# Side-chain swaps in a minibinder against At5g23170

The target was the serine/threonine-protein kinase-like protein At5g23170 from Arabidopsis thaliana, taken as this sequence: MKEFDYDKLVTAIDRFSPSKLIGKGSHGYVYKALLHHQDVDETRQRVVAIKTPSSLSPSSPSSSSSSKSEQTKKLENEIDVMSSLPYHPHVLSFLGHAEKKLMVVEYMPNESLYQLLHVSTDPLPTWLKRIEIALQIASAVHFLHEHGIIHRDIKSENILFDSNWEAKLADFGLAVDFGGDKKIRPAPAGTIGYLDPCYTLPENLSMKTDVYSYGVVLLEIVSCRKAIDVSRSPASIVDWAVPLIKEGRIGEICGGGGGGSGVFRGMSLRLLRMAARCVSSDVESRPCFGEITAEIVACLAEPLKSLPLWMSVLRRVVKLKRRKKRLRETLTWPGQTCRVW

The starting binder was this 92-residue design: GDEEELLEELVEQIFEIIDRYDDEDDLTEIFFKLIRLVERLGPSPEIFYEAMLQVVSYYGEDDPDISDDDAKELAKQLADEVIKKYIMRALS

All the structures and outcomes here were computed predictions, and none was confirmed by experiment.

Step 1. The first swap was I to V at position 83, in the binder's fourth helix, and predicted affinity stayed about level with the starting design. Valine is a slightly smaller version of the same branched, nonpolar side chain. Neither design could be placed reliably on the target, so there were no contacts to interpret. The starting design remained the current lead.

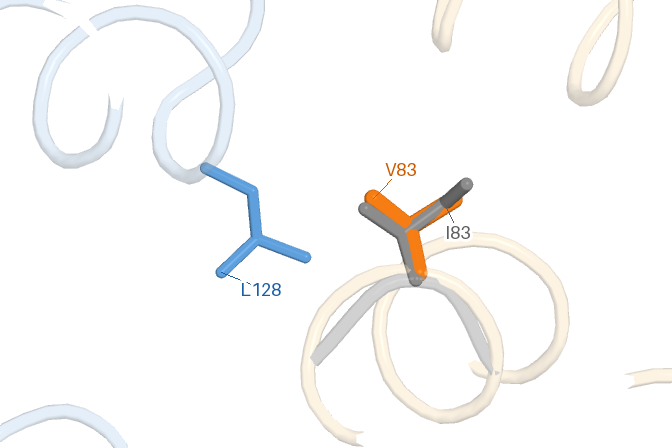
I to V at binder position 83 near target L128, with the old binder laid onto the new pose, the old side chain in gray, the new one in orange and the target in blue. Here and below, any dashes link polar atoms that lie close in one sampled model; a bond that most other predictions lack is treated as absent in the text.

Step 2. The short version for T to L at position 28, D to F at position 63 and I to F at position 83: likely no change in predicted binding. This variant did give contacts to inspect. Binder L28, in the second helix, lay against target V297, L300, A301 and W310, and binder F63, in a loop, rested on target R323, K324 and L327. Binder F83 found no consistent partner. The contacts did not explain why the added nonpolar bulk brought no benefit, and none of the swaps was kept.

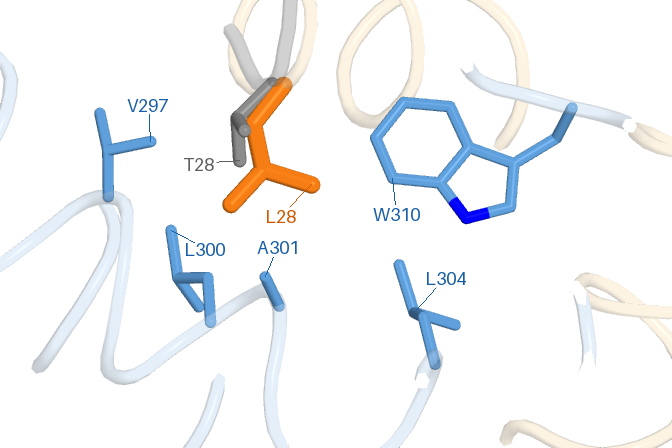
T to L at binder position 28, with target V297, L300, A301, L304 and W310, and the old binder laid onto the new pose.

Step 3. The variant with R to M at position 89, in the fourth helix, was predicted to bind far more strongly than the current lead. With arginine the binder had lacked a dependable placement, whereas with methionine it settled onto the target, its M89 against target L128. Methionine is flexible and uncharged, so it plausibly suited a leucine neighbor better than a charged group that prefers water. This swap came alone and could take the credit, and the variant became the current lead.

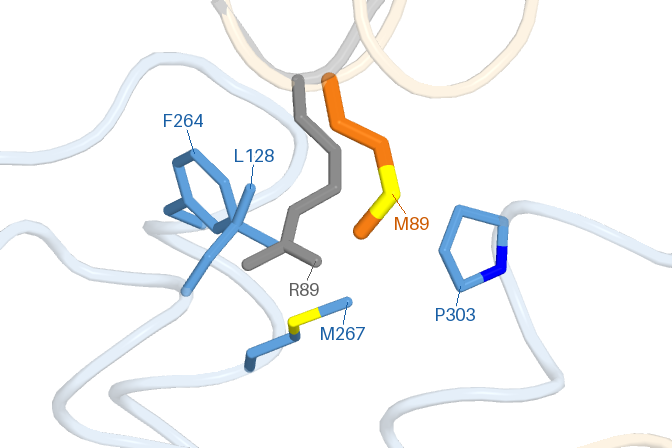
R to M at binder position 89, with target L128, F264, M267 and P303, and the old binder laid onto the new pose.

Step 4. After R to E at position 20, in the first helix, the binder showed a loss in predicted affinity relative to the current lead. Binder R20 had formed a salt bridge with target E166, while the glutamate only grazed target P89. Binder K33 also lost its bridge to target E166, and binder E29 came away from target L135. The likely trouble was that an acidic target residue had lost its positive partners and gained a negative neighbor. The arginine stayed.

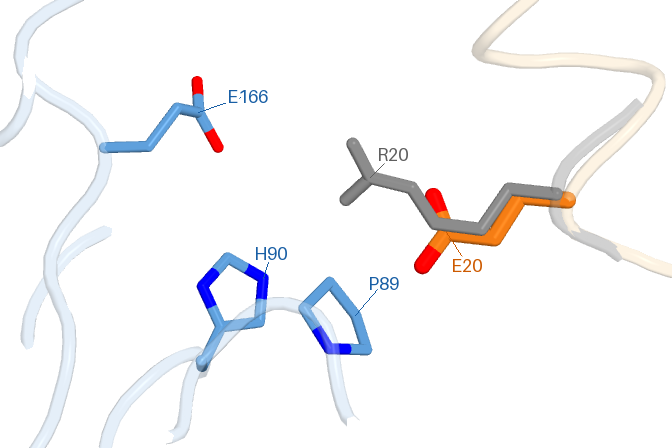
R to E at binder position 20, with target P89, H90 and E166.

Step 5. The short version for E to Y at position 39, in the second helix: much worse predicted binding. The glutamate had hydrogen-bonded to target T126 and fitted against both that residue and target L128, but the tyrosine made no lasting contact. Binder R20 lost its bridge to target E166, and binder T28 left target L300 and A301. A new salt bridge from binder E24 to target R315 did not compensate. Perhaps the bulky ring could not take the glutamate's place and the binder shifted as a result. The swap was dropped.

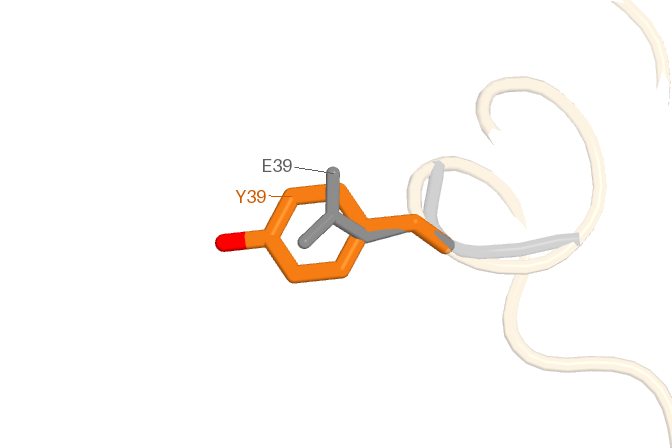
E to Y at binder position 39, with the old binder laid onto the new pose and no target residue near enough to draw.

Step 6. The variant with E to D at position 29, also in the second helix, was expected to bind far less strongly. The glutamate had lain against target L135 and V297. Aspartate only brushed that leucine, and neighboring binder T28 lost touch with target L300. The charge was unchanged and the side chain was one carbon shorter, which suggested that reaching this nonpolar patch was what mattered. The current lead stood.

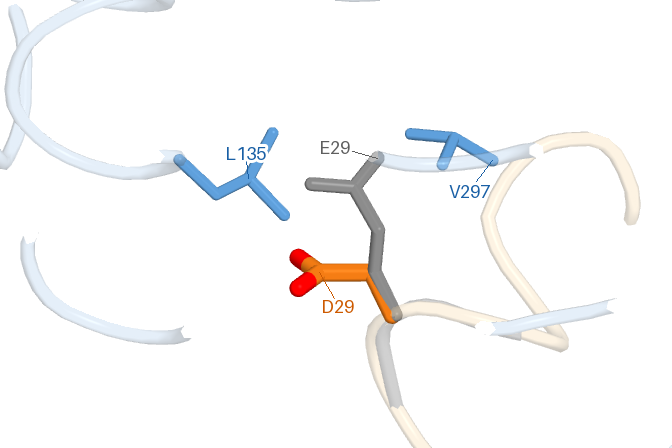
E to D at binder position 29, with target L135 and V297.

Step 7. After E to M at position 39, Q to I at position 77 and E to V at position 81, the binder showed a large loss in computed affinity. It no longer had a reliable placement on the target. In the current lead, binder E39 had hydrogen-bonded to target T126. On the fourth helix, binder Q77 had touched target V313, and binder E81 had rested on target L309 and W310 while hydrogen-bonding to the tryptophan's backbone. Nonpolar replacements would be poor substitutes in those bonds, a plausible cause, although no single swap could be blamed. All were discarded.

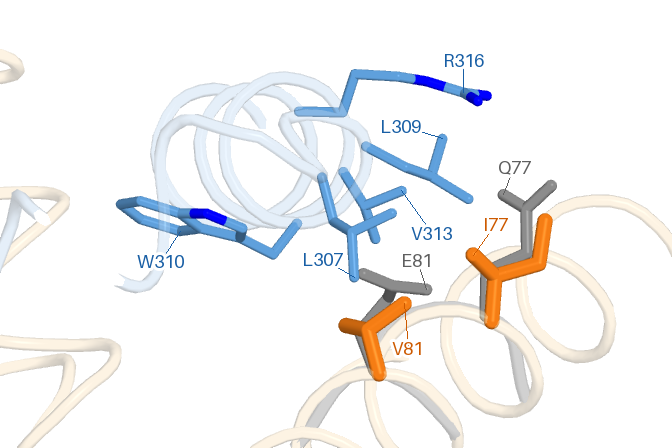
E to V at binder position 81 and Q to I at position 77, with target L307, L309, W310, V313 and R316, and the variant laid onto the earlier design's pose.

Step 8. The short version for Q to R at position 13, R to M at position 36 and E to N at position 61: likely no change in modelled binding. Binder position 13 only skimmed target N164 either way. Binder M36 kept the arginine's contact with target L128, K129 and E132, giving up a salt bridge to the glutamate but also escaping the like charge of the lysine. In the third helix, binder N61 made a hydrogen bond to target K324 in place of a salt bridge. Elsewhere, binder E24 gained a bridge to target R315 while binder K33 lost its bridge to target E166. Such trades may have cancelled out, and the current lead was retained.

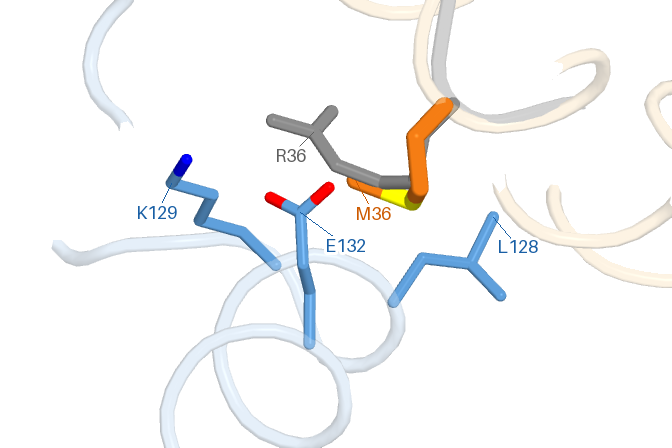
R to M at binder position 36, with target L128, K129 and E132.

Step 9. The variant with E to I at position 29, K to R at position 33 and K to A at position 85 was predicted to bind more strongly. Binder I29 covered target L135 and V297 as the glutamate had, but without bringing a charge to that nonpolar surface. Binder R33, a helical turn along, preserved the salt bridge to target E166. In the fourth helix, binder A85 gave up most of the lysine's contact with target L304 and L307, including a backbone hydrogen bond. Meanwhile binder Y59, M88 and M89 gained contact with target V317, L304 and M267, respectively. Better nonpolar packing was a reasonable reading, though the credit belonged to the swaps as a set. All three were carried into the new current lead.

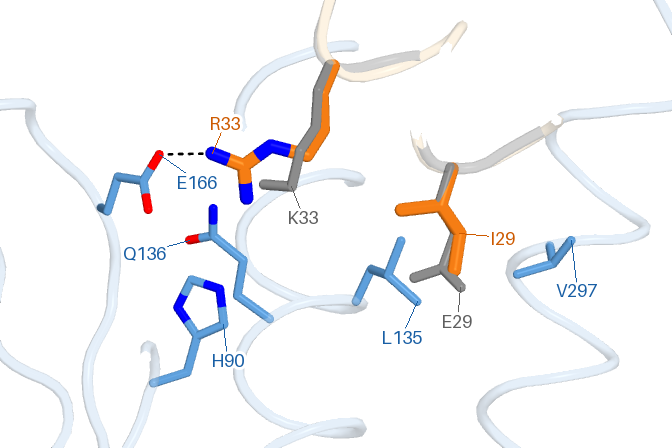
E to I at binder position 29 and K to R at position 33, with target H90, L135, Q136, E166 and V297.

Step 10. After R to E at position 20, now made on this newer background, the binder showed rough parity in predicted affinity with the current lead. The arginine had touched target P89, hydrogen-bonded to target H90 and bridged to target E166, while the glutamate again only grazed the proline. Binder L27 and I29 also lost contact with target V318 and L135, respectively. Why was the result milder than in step 4? One possibility was that binder R33 held on to target E166, where the earlier lysine had let go. The swap was not adopted.

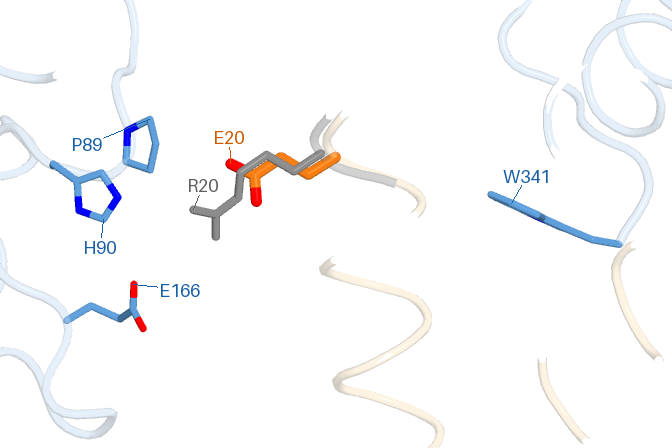
R to E at binder position 20, with target P89, H90, E166 and W341.

Step 11. The short version for I to K at position 29, E to Q at position 81 and M to R at position 89: far worse predicted binding. Binder K29 still met target V297 but no longer L135, while binder Q81 kept the glutamate's contacts, backbone hydrogen bond included. Binder R89 stayed on target L128, exchanged target M267 for F264, and hydrogen-bonded to the backbone of target L300. Binder R20 also lost its bonds to target H90 and E166. Placing positive charges against nonpolar patches was the likeliest cause, in keeping with step 3, but the swaps were not separated here. The current lead was unchanged.

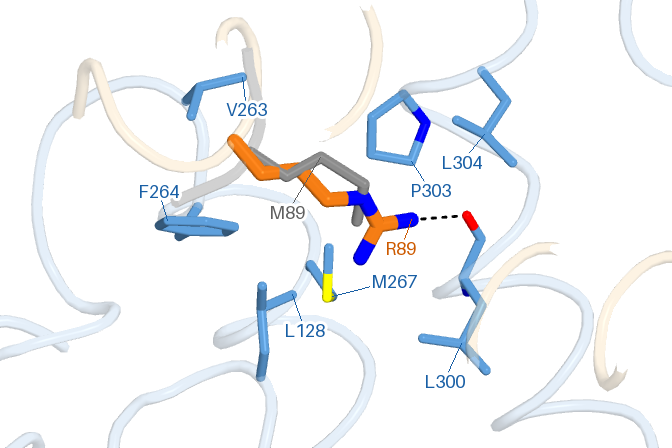
M to R at binder position 89, with target L128, F264, M267, L300 and their neighbors.

Step 12. The variant with E to D at position 24, early in the second helix, was expected to bind about as strongly as the current lead. The glutamate had lain along target R315 and formed a salt bridge with it, whereas the shorter aspartate had no stable partner. Binder R20 lost its bonds to target H90 and E166, while binder I18 and D26 picked up contacts with target K321 and V297, respectively. The bridge from position 24 therefore seemed dispensable, or at least replaceable. The swap was left behind.

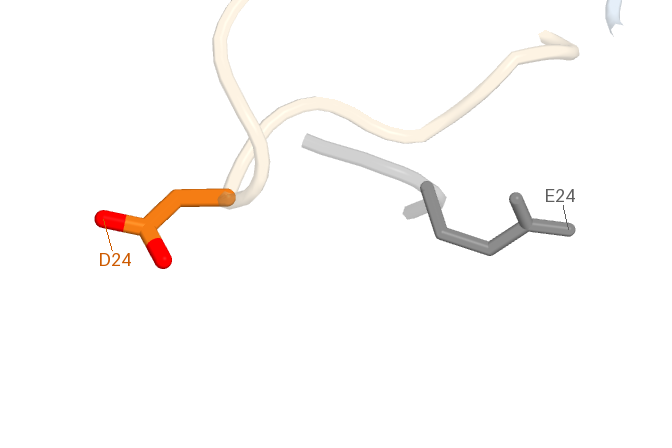
E to D at binder position 24, with the old binder laid onto the new pose and no target residue within drawing range.

Step 13. After L to D at position 27, P to D at position 64 and D to Y at position 65, computed affinity was about even with the current lead. Binder L27 had sat against target L314, R315 and V318. The aspartate instead met target W310 and M311 and formed a salt bridge with target R315. In the binder's loop, position 64 went from a glancing contact to nothing steady, and Y65 traded a bridge to target R323 for packing against it and a hydrogen bond to target K319. Binder D22 lost its bridges to target K321 and K325, while binder D23 gained one to target R322. This basic stretch of the target appeared to accept alternative pairings, and none of the swaps went forward.

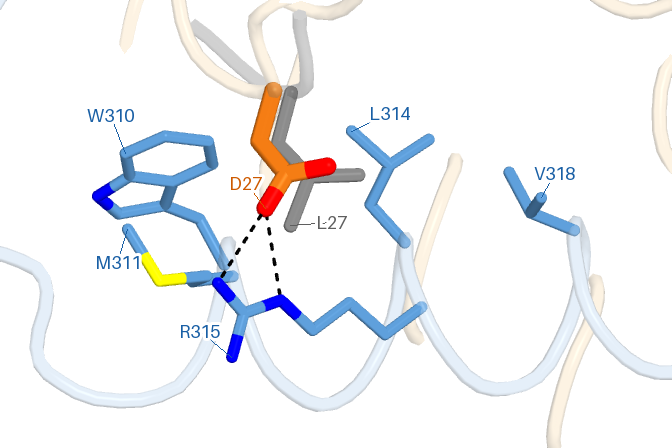
L to D at binder position 27, with target W310, M311, L314, R315 and V318.

Step 14. The short version for L to A at position 78, in the fourth helix: likely no change in predicted binding. The leucine had nestled against target V313, L314 and V317, while alanine scarcely reached the valines. Binder T28 and Y59 also lost contact with target L300 and V317, respectively. Losing that much nonpolar packing would ordinarily carry a cost, so the contacts did not explain this result. The leucine stayed.

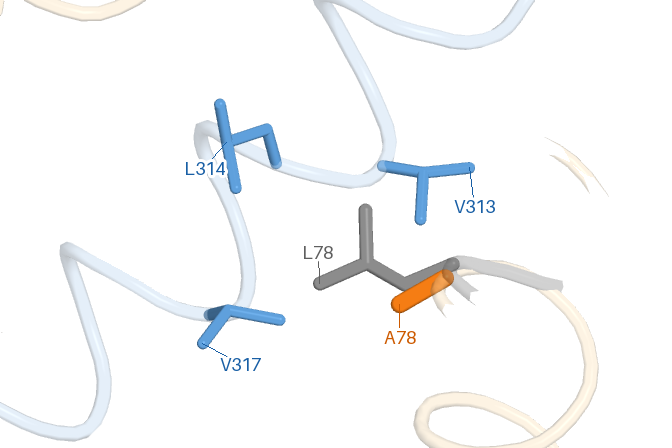
L to A at binder position 78, with target V313, L314 and V317.

The best design overall was the one from step 9, predicted to bind far better than the start and with a confidently modelled interface. It carried R to M at position 89, E to I at position 29, K to R at position 33 and K to A at position 85.

Its sequence was: GDEEELLEELVEQIFEIIDRYDDEDDLTIIFFRLIRLVERLGPSPEIFYEAMLQVVSYYGEDDPDISDDDAKELAKQLADEVIKAYIMMALS

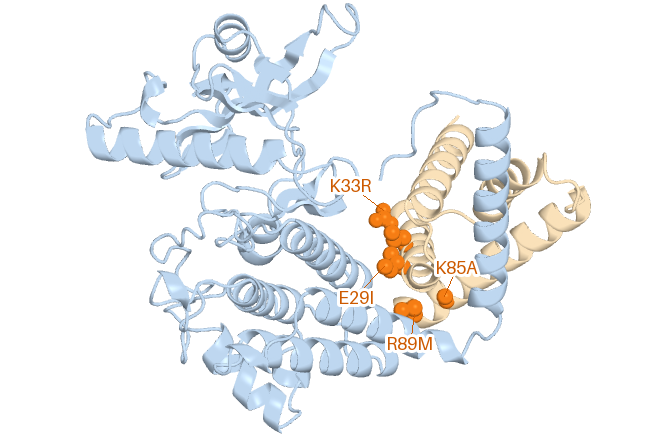
The whole final complex, with the target in pale blue, the binder in pale orange and the side chains that differ from the start as orange spheres.

So what did this target want from a binder? The predictions favored nonpolar side chains that could reach its nonpolar patches. The clearest case was methionine at binder position 89, against target L128 and M267. Binder position 29 appeared to need enough reach for target L135 and V297, which isoleucine supplied in the best design. Binder T28, F31, F32, Y59, L74 and M88 extended the modelled packing, though none was tested alone.

Around that core, the predictions favored glutamate at binder position 39, bonded to target T126, and probably a hydrogen-bond acceptor at binder position 81 for the backbone of target W310. They also favored a positive partner for target E166, from binder position 20 or 33. Acidic binder residues at positions 22, 24, 61, 62, 63 and 65 faced the target's basic stretch from R315 to K325, where individual salt bridges seemed exchangeable. Binder positions 27, 36 and 78 also tolerated the swaps tried.

What the predictions disfavored was arginine at binder position 89, aspartate at 29 and tyrosine at 39. With less certainty, they also argued against lysine at binder position 29, against making positions 39, 77 and 81 nonpolar together, and against leaving target E166 without a positive partner.